The target is the bacterial HTH-type transcriptional activator HxlR.

Target sequence: MKDVNYQLDECPVQKILNLFQGKWNLRIIYELSKHESMRFGELKKAVPDISNTVLTSTLKALENQGIVLRQQFNEVPPHVEYSLTESAKALDKVFQTMREWGNRYL

Starting nanobody sequence: EVQLVESGGGLVQPGGSLTLSCAASGFTVSDNTMAWYRQAPGKKRELVAFITSSGIINYMDSVKGRFTISRDNAKNSVYLQMNSLRAEDTAVYYCAADLWEQYGFSWGQGTLVTVSS

The two are predicted to dock like this:
Amino acid sequence: MKDVNYQLDECPVQKILNLFQGKWNLRIIYELSKHESMRFGELKKAVPDISNTVLTSTLKALENQGIVLRQQFNEVPPHVEYSLTESAKALDKVFQTMREWGNRYL
Amino acid sequence: EVQLVESGGGLVQPGGSLTLSCAASGFTVSDNTMAWYRQAPGKKRELVAFITSSGIINYMDSVKGRFTISRDNAKNSVYLQMNSLRAEDTAVYYCAADLWEQYGFSWGQGTLVTVSS
């Protein structure tokens, strides 16, 4: 077997791995999975060792990747809340499988 | 100066179609998350669909399969194609740009969609 063309640049698994490489990405996703939505200050309290600057940049990156939904609510006063997108909520099955595997083999 | 101008709203019969347009100026549509929201009388404004800078799209469940969000980067515009319209889709539709925490969201003035026989 001499000439197997293999395209790795946009592999879906690599995209998932890049998503999880951030120090805080999985922790933020986990905290958001526990509630329908959260304000910035609530996230900061849930992850107390993250700085405001890093939390902001983490949320920006997660929004750009379609993982975090940032919504402005038209209430008085108006406020912004963060939640998981519907596609990101599907990651619950991935996390469940990872936990089962880890419990069994690690 | 950031501006979002919606157009394309109107009166349509149930089962009909409309295309909403949002022309943006003062920022680049493709660099930002763009969204459509709607607000029916007496109800909270709700997210309908969004498209991220990377091109990832999401819809609320009640519009999936009927509505399509898209963008035209050359025209710096975002669209909402609405098919199979129902009376429940009657609302003022707003285009929104997520320009982030310093400025929050920028909003258009809205375009009314009425679905009625």

Every structure and binding effect described here is computed rather than measured.

## Ser53Asn and Glu101Tyr

Assuming the binder acquires Ser53Asn in CDR2 and Glu101Tyr in CDR3, the complex is predicted to be far less stable. Originally, Ser53 only grazes target Asn64, and Glu101 target Thr56 and Arg70. The mutant cannot be placed reliably, which such faint contacts do not explain.

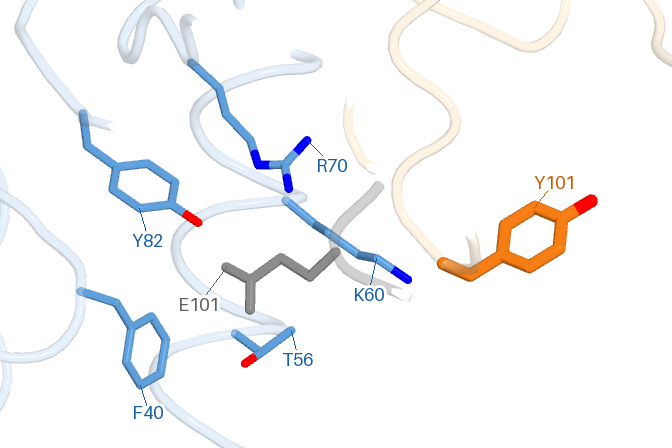
Glu101Tyr is overlaid on the earlier pose, old side chain gray and new orange, with target residues including Thr56 and Arg70 in blue. Each close-up shows one of several predicted models, with close polar atoms joined by dashes; the text goes by what most predictions agree on, which may be fewer bonds.

## Thr52Tyr and Glu101Tyr

Put simply, Thr52Tyr with Glu101Tyr is expected to make the binder stick far less tightly. In CDR2, Thr52 rests against target Asn64 and hydrogen-bonds to its backbone. The mutant has no dependable pose; tyrosine may be too bulky here, but neither swap is isolated.

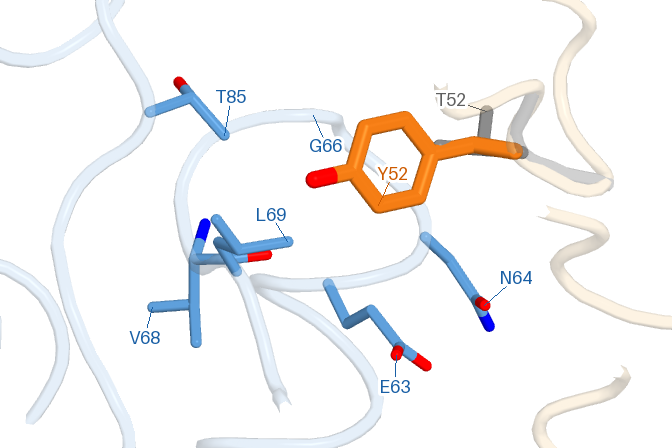
Thr52Tyr is overlaid on the earlier pose near target Glu63, Asn64 and Gly66.

## Ile56Val

In the predictions, Ile56Val appears roughly neutral. Shortening this CDR2 side chain preserves contact with target Gly66 but gives up Gln65, suggesting that the extra carbon contributes little. The starting design remains the running best.

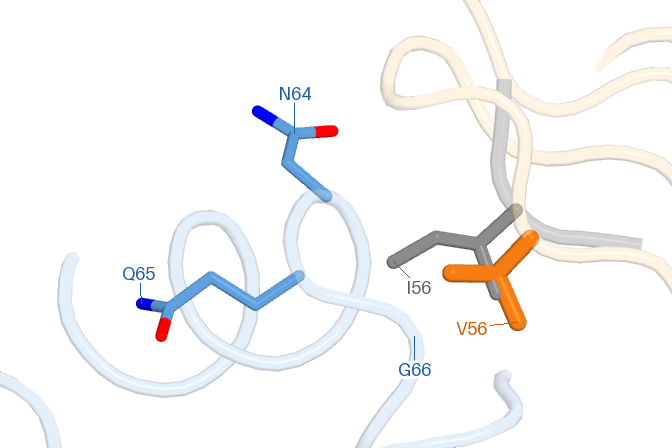
Ile56Val is shown beside target Gln65 and Gly66.

## Ile56Gln and Trp100Tyr

After Ile56Gln and Trp100Tyr, predicted affinity is far lower. Ile56 lies against target Gln65 and Gly66, while Trp100 in CDR3 spans target Thr56, Leu59, Lys60, Glu63 and Arg70, hydrogen-bonding to Glu63. No convincing complex forms, perhaps partly because a smaller ring covers less of this patch.

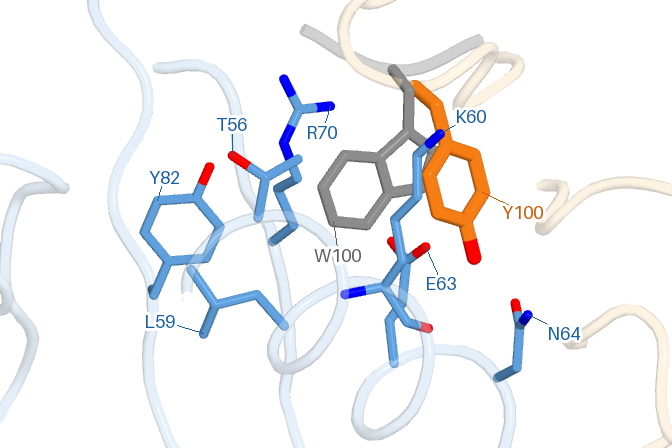
Trp100Tyr is overlaid on the earlier pose among target Leu59, Lys60, Glu63 and Arg70.

## Ile56Val and Asn58Gln

Assuming the binder acquires Ile56Val and Asn58Gln, the modelled complex is more stable. Val56 retains contact with target Gly66. Where Asn58 in CDR2 merely brushes target Thr85, Glu86 and Ser87, glutamine packs against the first two and hydrogen-bonds to the Glu86 backbone. Binder Trp107 also meets target Gln72. Since Ile56Val alone is neutral, glutamine's longer reach probably supplies the gain. Both swaps are carried forward.

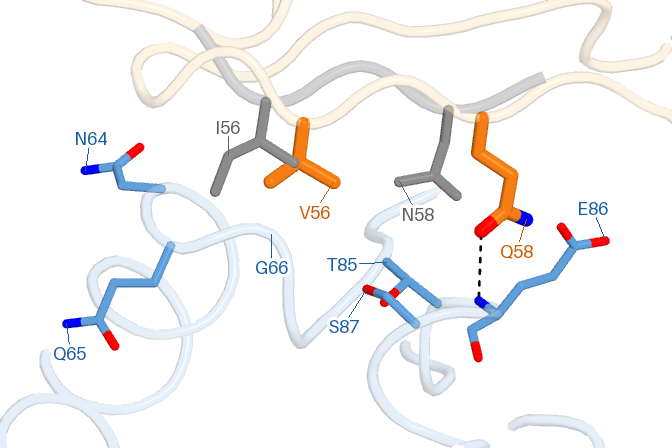
Ile56Val and Asn58Gln are shown with target Gly66, Thr85 and Glu86.

## Ser54Leu and Trp100Gln

Put simply, Ser54Leu with Trp100Gln is predicted to loosen binding greatly. Leucine removes the CDR2 hydroxyl at a position that bonds to the backbone of target Asn64, and glutamine replaces a ring that now also reaches target Tyr82. No reliable pose emerges, plausibly for want of that aromatic surface.

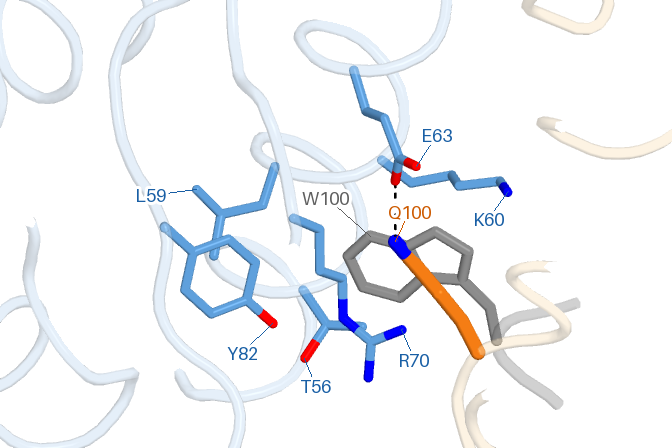
Trp100Gln is shown with target Leu59, Glu63 and Tyr82.

## Asp98Ser

In the predictions, Asp98Ser appears to boost binding. This CDR3 aspartate forms a salt bridge with target Arg70 but sits near the negative target Glu63. Serine hydrogen-bonds to both, so relief of repulsion may outweigh the lost bridge. Binder Tyr103 also gains packing against target His79 and Val80 and a bond to the Val80 backbone. This mutant becomes the running best.

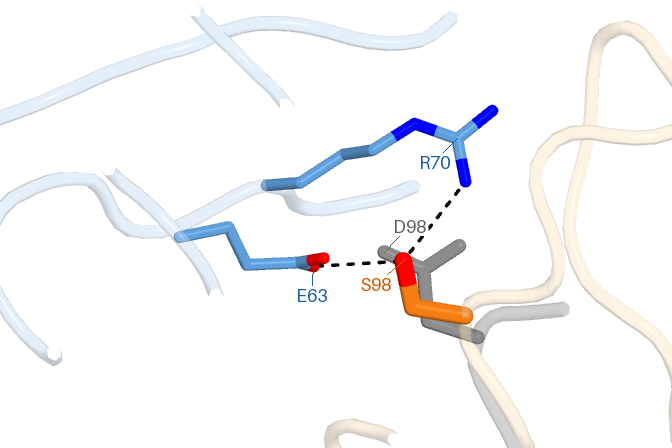
Asp98Ser is shown with target Glu63 and Arg70.

## Thr52His

After Thr52His, computed affinity is far lower. In the running best, Thr52 only skims target Glu63, Asn64 and Gly66, yet histidine leaves no trustworthy pose. Together with the tyrosine mutant, this suggests too little room for a ring.

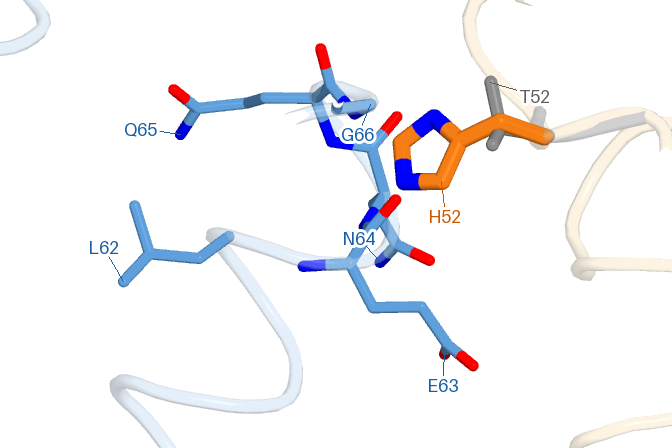
Thr52His is overlaid on the earlier pose beside target Glu63, Asn64 and Gly66.

## Ile57Pro and Trp100Tyr

Assuming the binder acquires Ile57Pro and Trp100Tyr, the complex is expected to be less stable. Tyrosine keeps the hydrogen bond to target Glu63 and much of the packing, but misses target Leu59 and Tyr82. Neither residue at binder position 57 touches the target steadily, although proline could distort CDR2, so either swap may contribute.

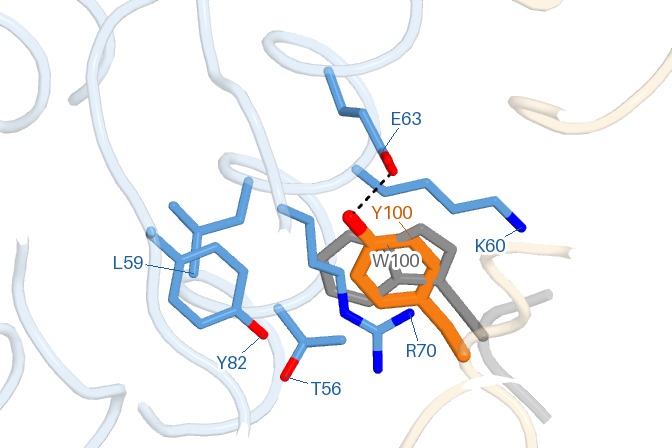
Trp100Tyr is shown with target Leu59, Glu63 and Tyr82.

## Tyr103Arg

Put simply, Tyr103Arg is predicted to leave the binder sticking about as before. The CDR3 tyrosine contacts target His79 and Val80 and bonds through its backbone to target Arg70; arginine only grazes Arg70. Framework salt bridges to target Glu75 and Glu86 disappear, as does a repulsion near Glu86. New hydrogen bonds from binder Gln58 and Gly104 to target Gly66 and Arg70, respectively, may compensate. The swap is not kept.

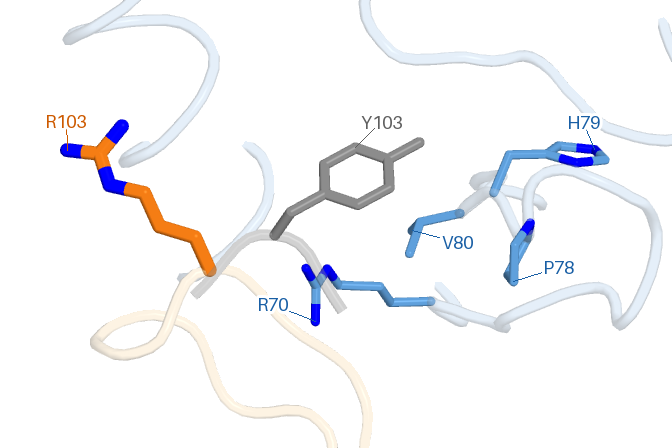
Tyr103Arg is shown with target Arg70, His79 and Val80.

## Ser98Trp

In the predictions, Ser98Trp appears to compromise binding severely. Serine's small hydroxyl links target Glu63 and Arg70, whereas the mutant finds no credible pose. The indole probably cannot fit into that polar space.

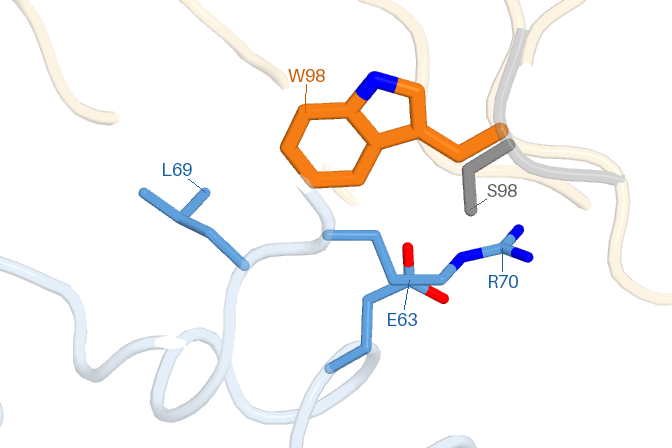
Ser98Trp is shown with target Glu63, Leu69 and Arg70.

## Phe50Leu and Ser98Asp

After Phe50Leu and Ser98Asp, modelled affinity is far lower. Phe50 in CDR2 presses against target Leu69 and Thr85, while leucine scarcely reaches Leu69. Aspartate restores both the bridge to target Arg70 and the repulsion with target Glu63. Binder Tyr103 loses some contacts, and binder Lys64 its bridge to target Glu86. Poorer packing probably compounds the charge penalty.

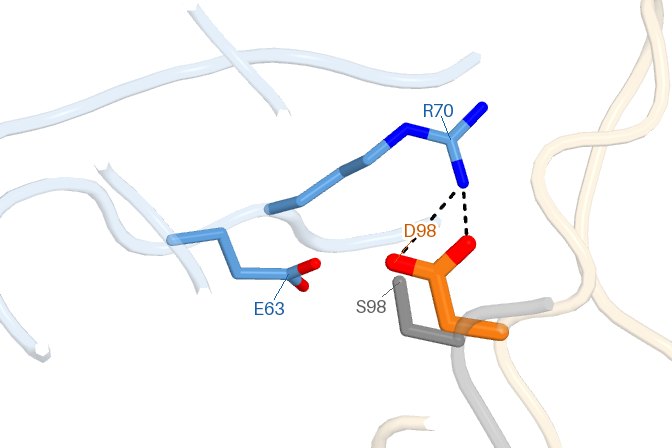
Ser98Asp is shown with target Glu63 and Arg70.

## Ser98Asn and Tyr103Asp

Assuming the binder acquires Ser98Asn and Tyr103Asp, the predicted complex is far less stable. Asparagine still hydrogen-bonds to target Glu63 and Arg70, and binder Thr33 gains a bond to Glu63. Asp103 has no lasting contact, but Tyr103Arg sheds similar contacts without penalty, so the size of this drop is unexplained.

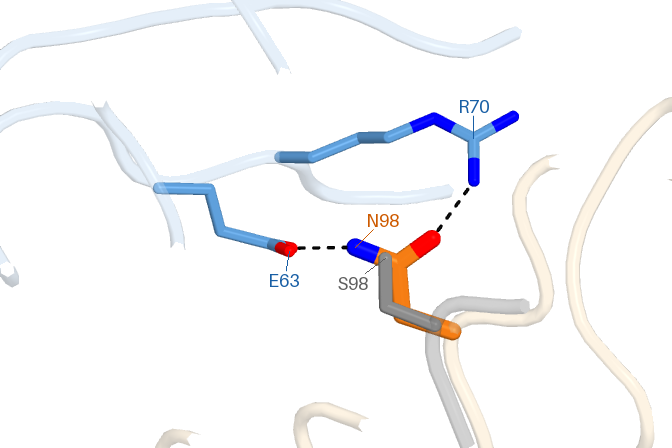
Ser98Asn is shown with target Glu63 and Arg70.

## Ser54Leu and Tyr103Asp

Put simply, Ser54Leu with Tyr103Asp is expected to make the binder stick more tightly. Leucine trades serine's bond to the target Asn64 backbone for packing against Asn64 and Gln65. Asp103 leaves target His79 and Val80 and only brushes Arg70, while the framework's charged contacts with target Glu75 and Glu86 vanish. Leucine's packing may account for the gain, though neither swap is tested alone. Both enter the running best.

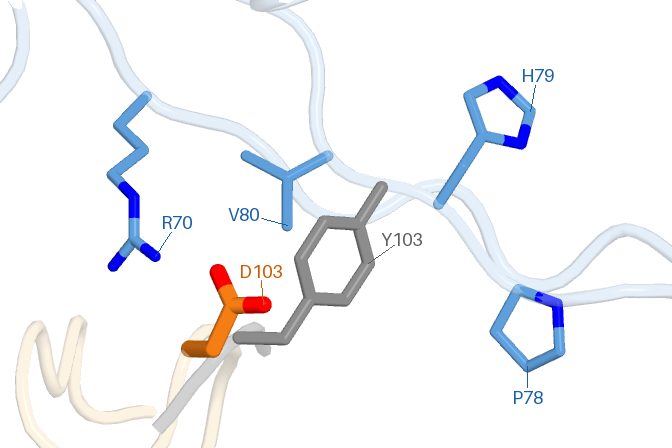
Tyr103Asp is shown with target Arg70, His79 and Val80.

## Ser53His and Leu54Ser

In the predictions, Ser53His with Leu54Ser appears to weaken binding greatly. Beforehand, Ser53 hydrogen-bonds to target Asn64 and Leu54 covers target Asn64 and Gln65; afterwards, the binder's placement is uncertain. Crowding by histidine may add to the loss of leucine.

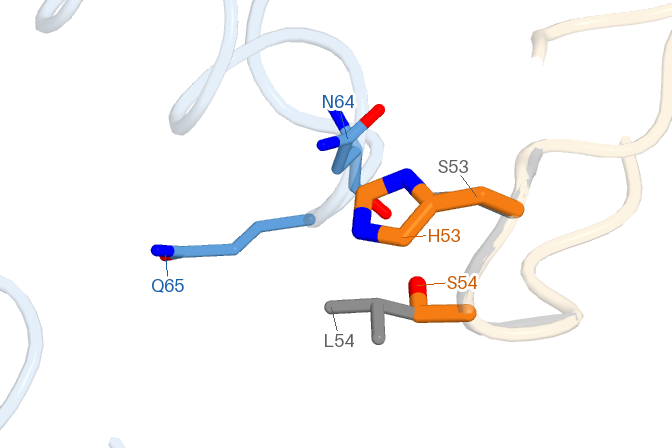
Ser53His and Leu54Ser are overlaid on the earlier pose beside target Asn64 and Gln65.

## Leu54Gly and Gln102Lys

After Leu54Gly and Gln102Lys, predicted affinity is lower. Glycine makes a backbone-to-backbone hydrogen bond with target Asn64 but lacks leucine's packing. CDR3 position 102 has no persistent target contact before or after, so the missing leucine is the likelier, though unproven, cause.

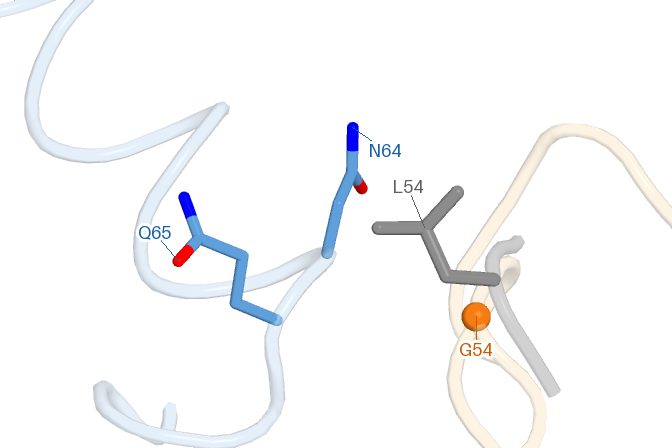
Leu54Gly is shown with target Asn64 and Gln65.

## Leu54Ser and Trp100Leu

Assuming the binder acquires Leu54Ser and Trp100Leu, the computed complex is far less stable. Serine exchanges packing for a bond to the target Asn64 backbone, and binder Thr52 stops packing there. Of tryptophan's broad patch, Leu100 retains only target Lys60. New contacts from binder Tyr37 to target Gln71 and Gln72, and from binder Lys44 to target Glu75, apparently cannot compensate.

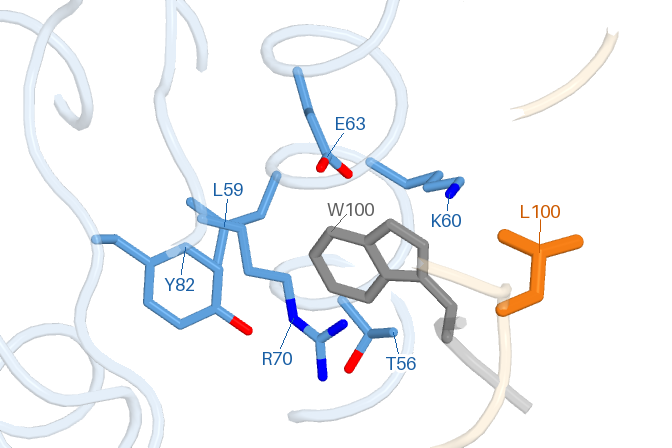
Trp100Leu is shown with target Leu59, Lys60, Glu63 and Tyr82.

## The overall best design

The best design carries Ser54Leu, Ile56Val, Asn58Gln, Asp98Ser and Tyr103Asp. It is predicted to bind far better than the start, with moderate confidence in the modelled interface.

Final sequence: EVQLVESGGGLVQPGGSLTLSCAASGFTVSDNTMAWYRQAPGKKRELVAFITSLGVIQYMDSVKGRFTISRDNAKNSVYLQMNSLRAEDTAVYYCAASLWEQDGFSWGQGTLVTVSS

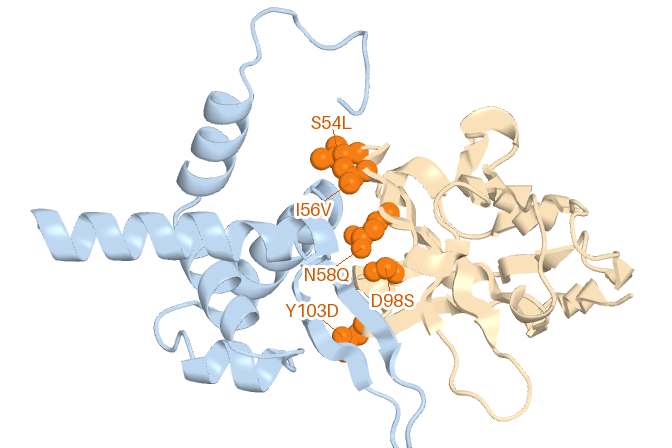
The final complex shows the target in pale blue and the binder in pale orange, with side chains that differ from the start as orange spheres.

The predictions favor an aromatic core: binder Trp100 across the target patch around Leu59, Glu63 and Tyr82, and binder Phe50 against target Leu69 and Thr85. Smaller replacements fare worse, though always alongside another swap. Binder Phe105, never varied, lies along the target strand from Arg70 to Gln72.

Between target Glu63 and Arg70, the preference is for a small, uncharged serine at binder position 98. In CDR2, the favored arrangement is compact polar residues at 52 and 53 and probably leucine at 54, all beside target Asn64, with valine or isoleucine at 56 and glutamine at 58 reaching target Glu86. Binder position 103 seems permissive. The predictions argue against rings at binder position 52, bulk or negative charge at 98, and shrinking Trp100.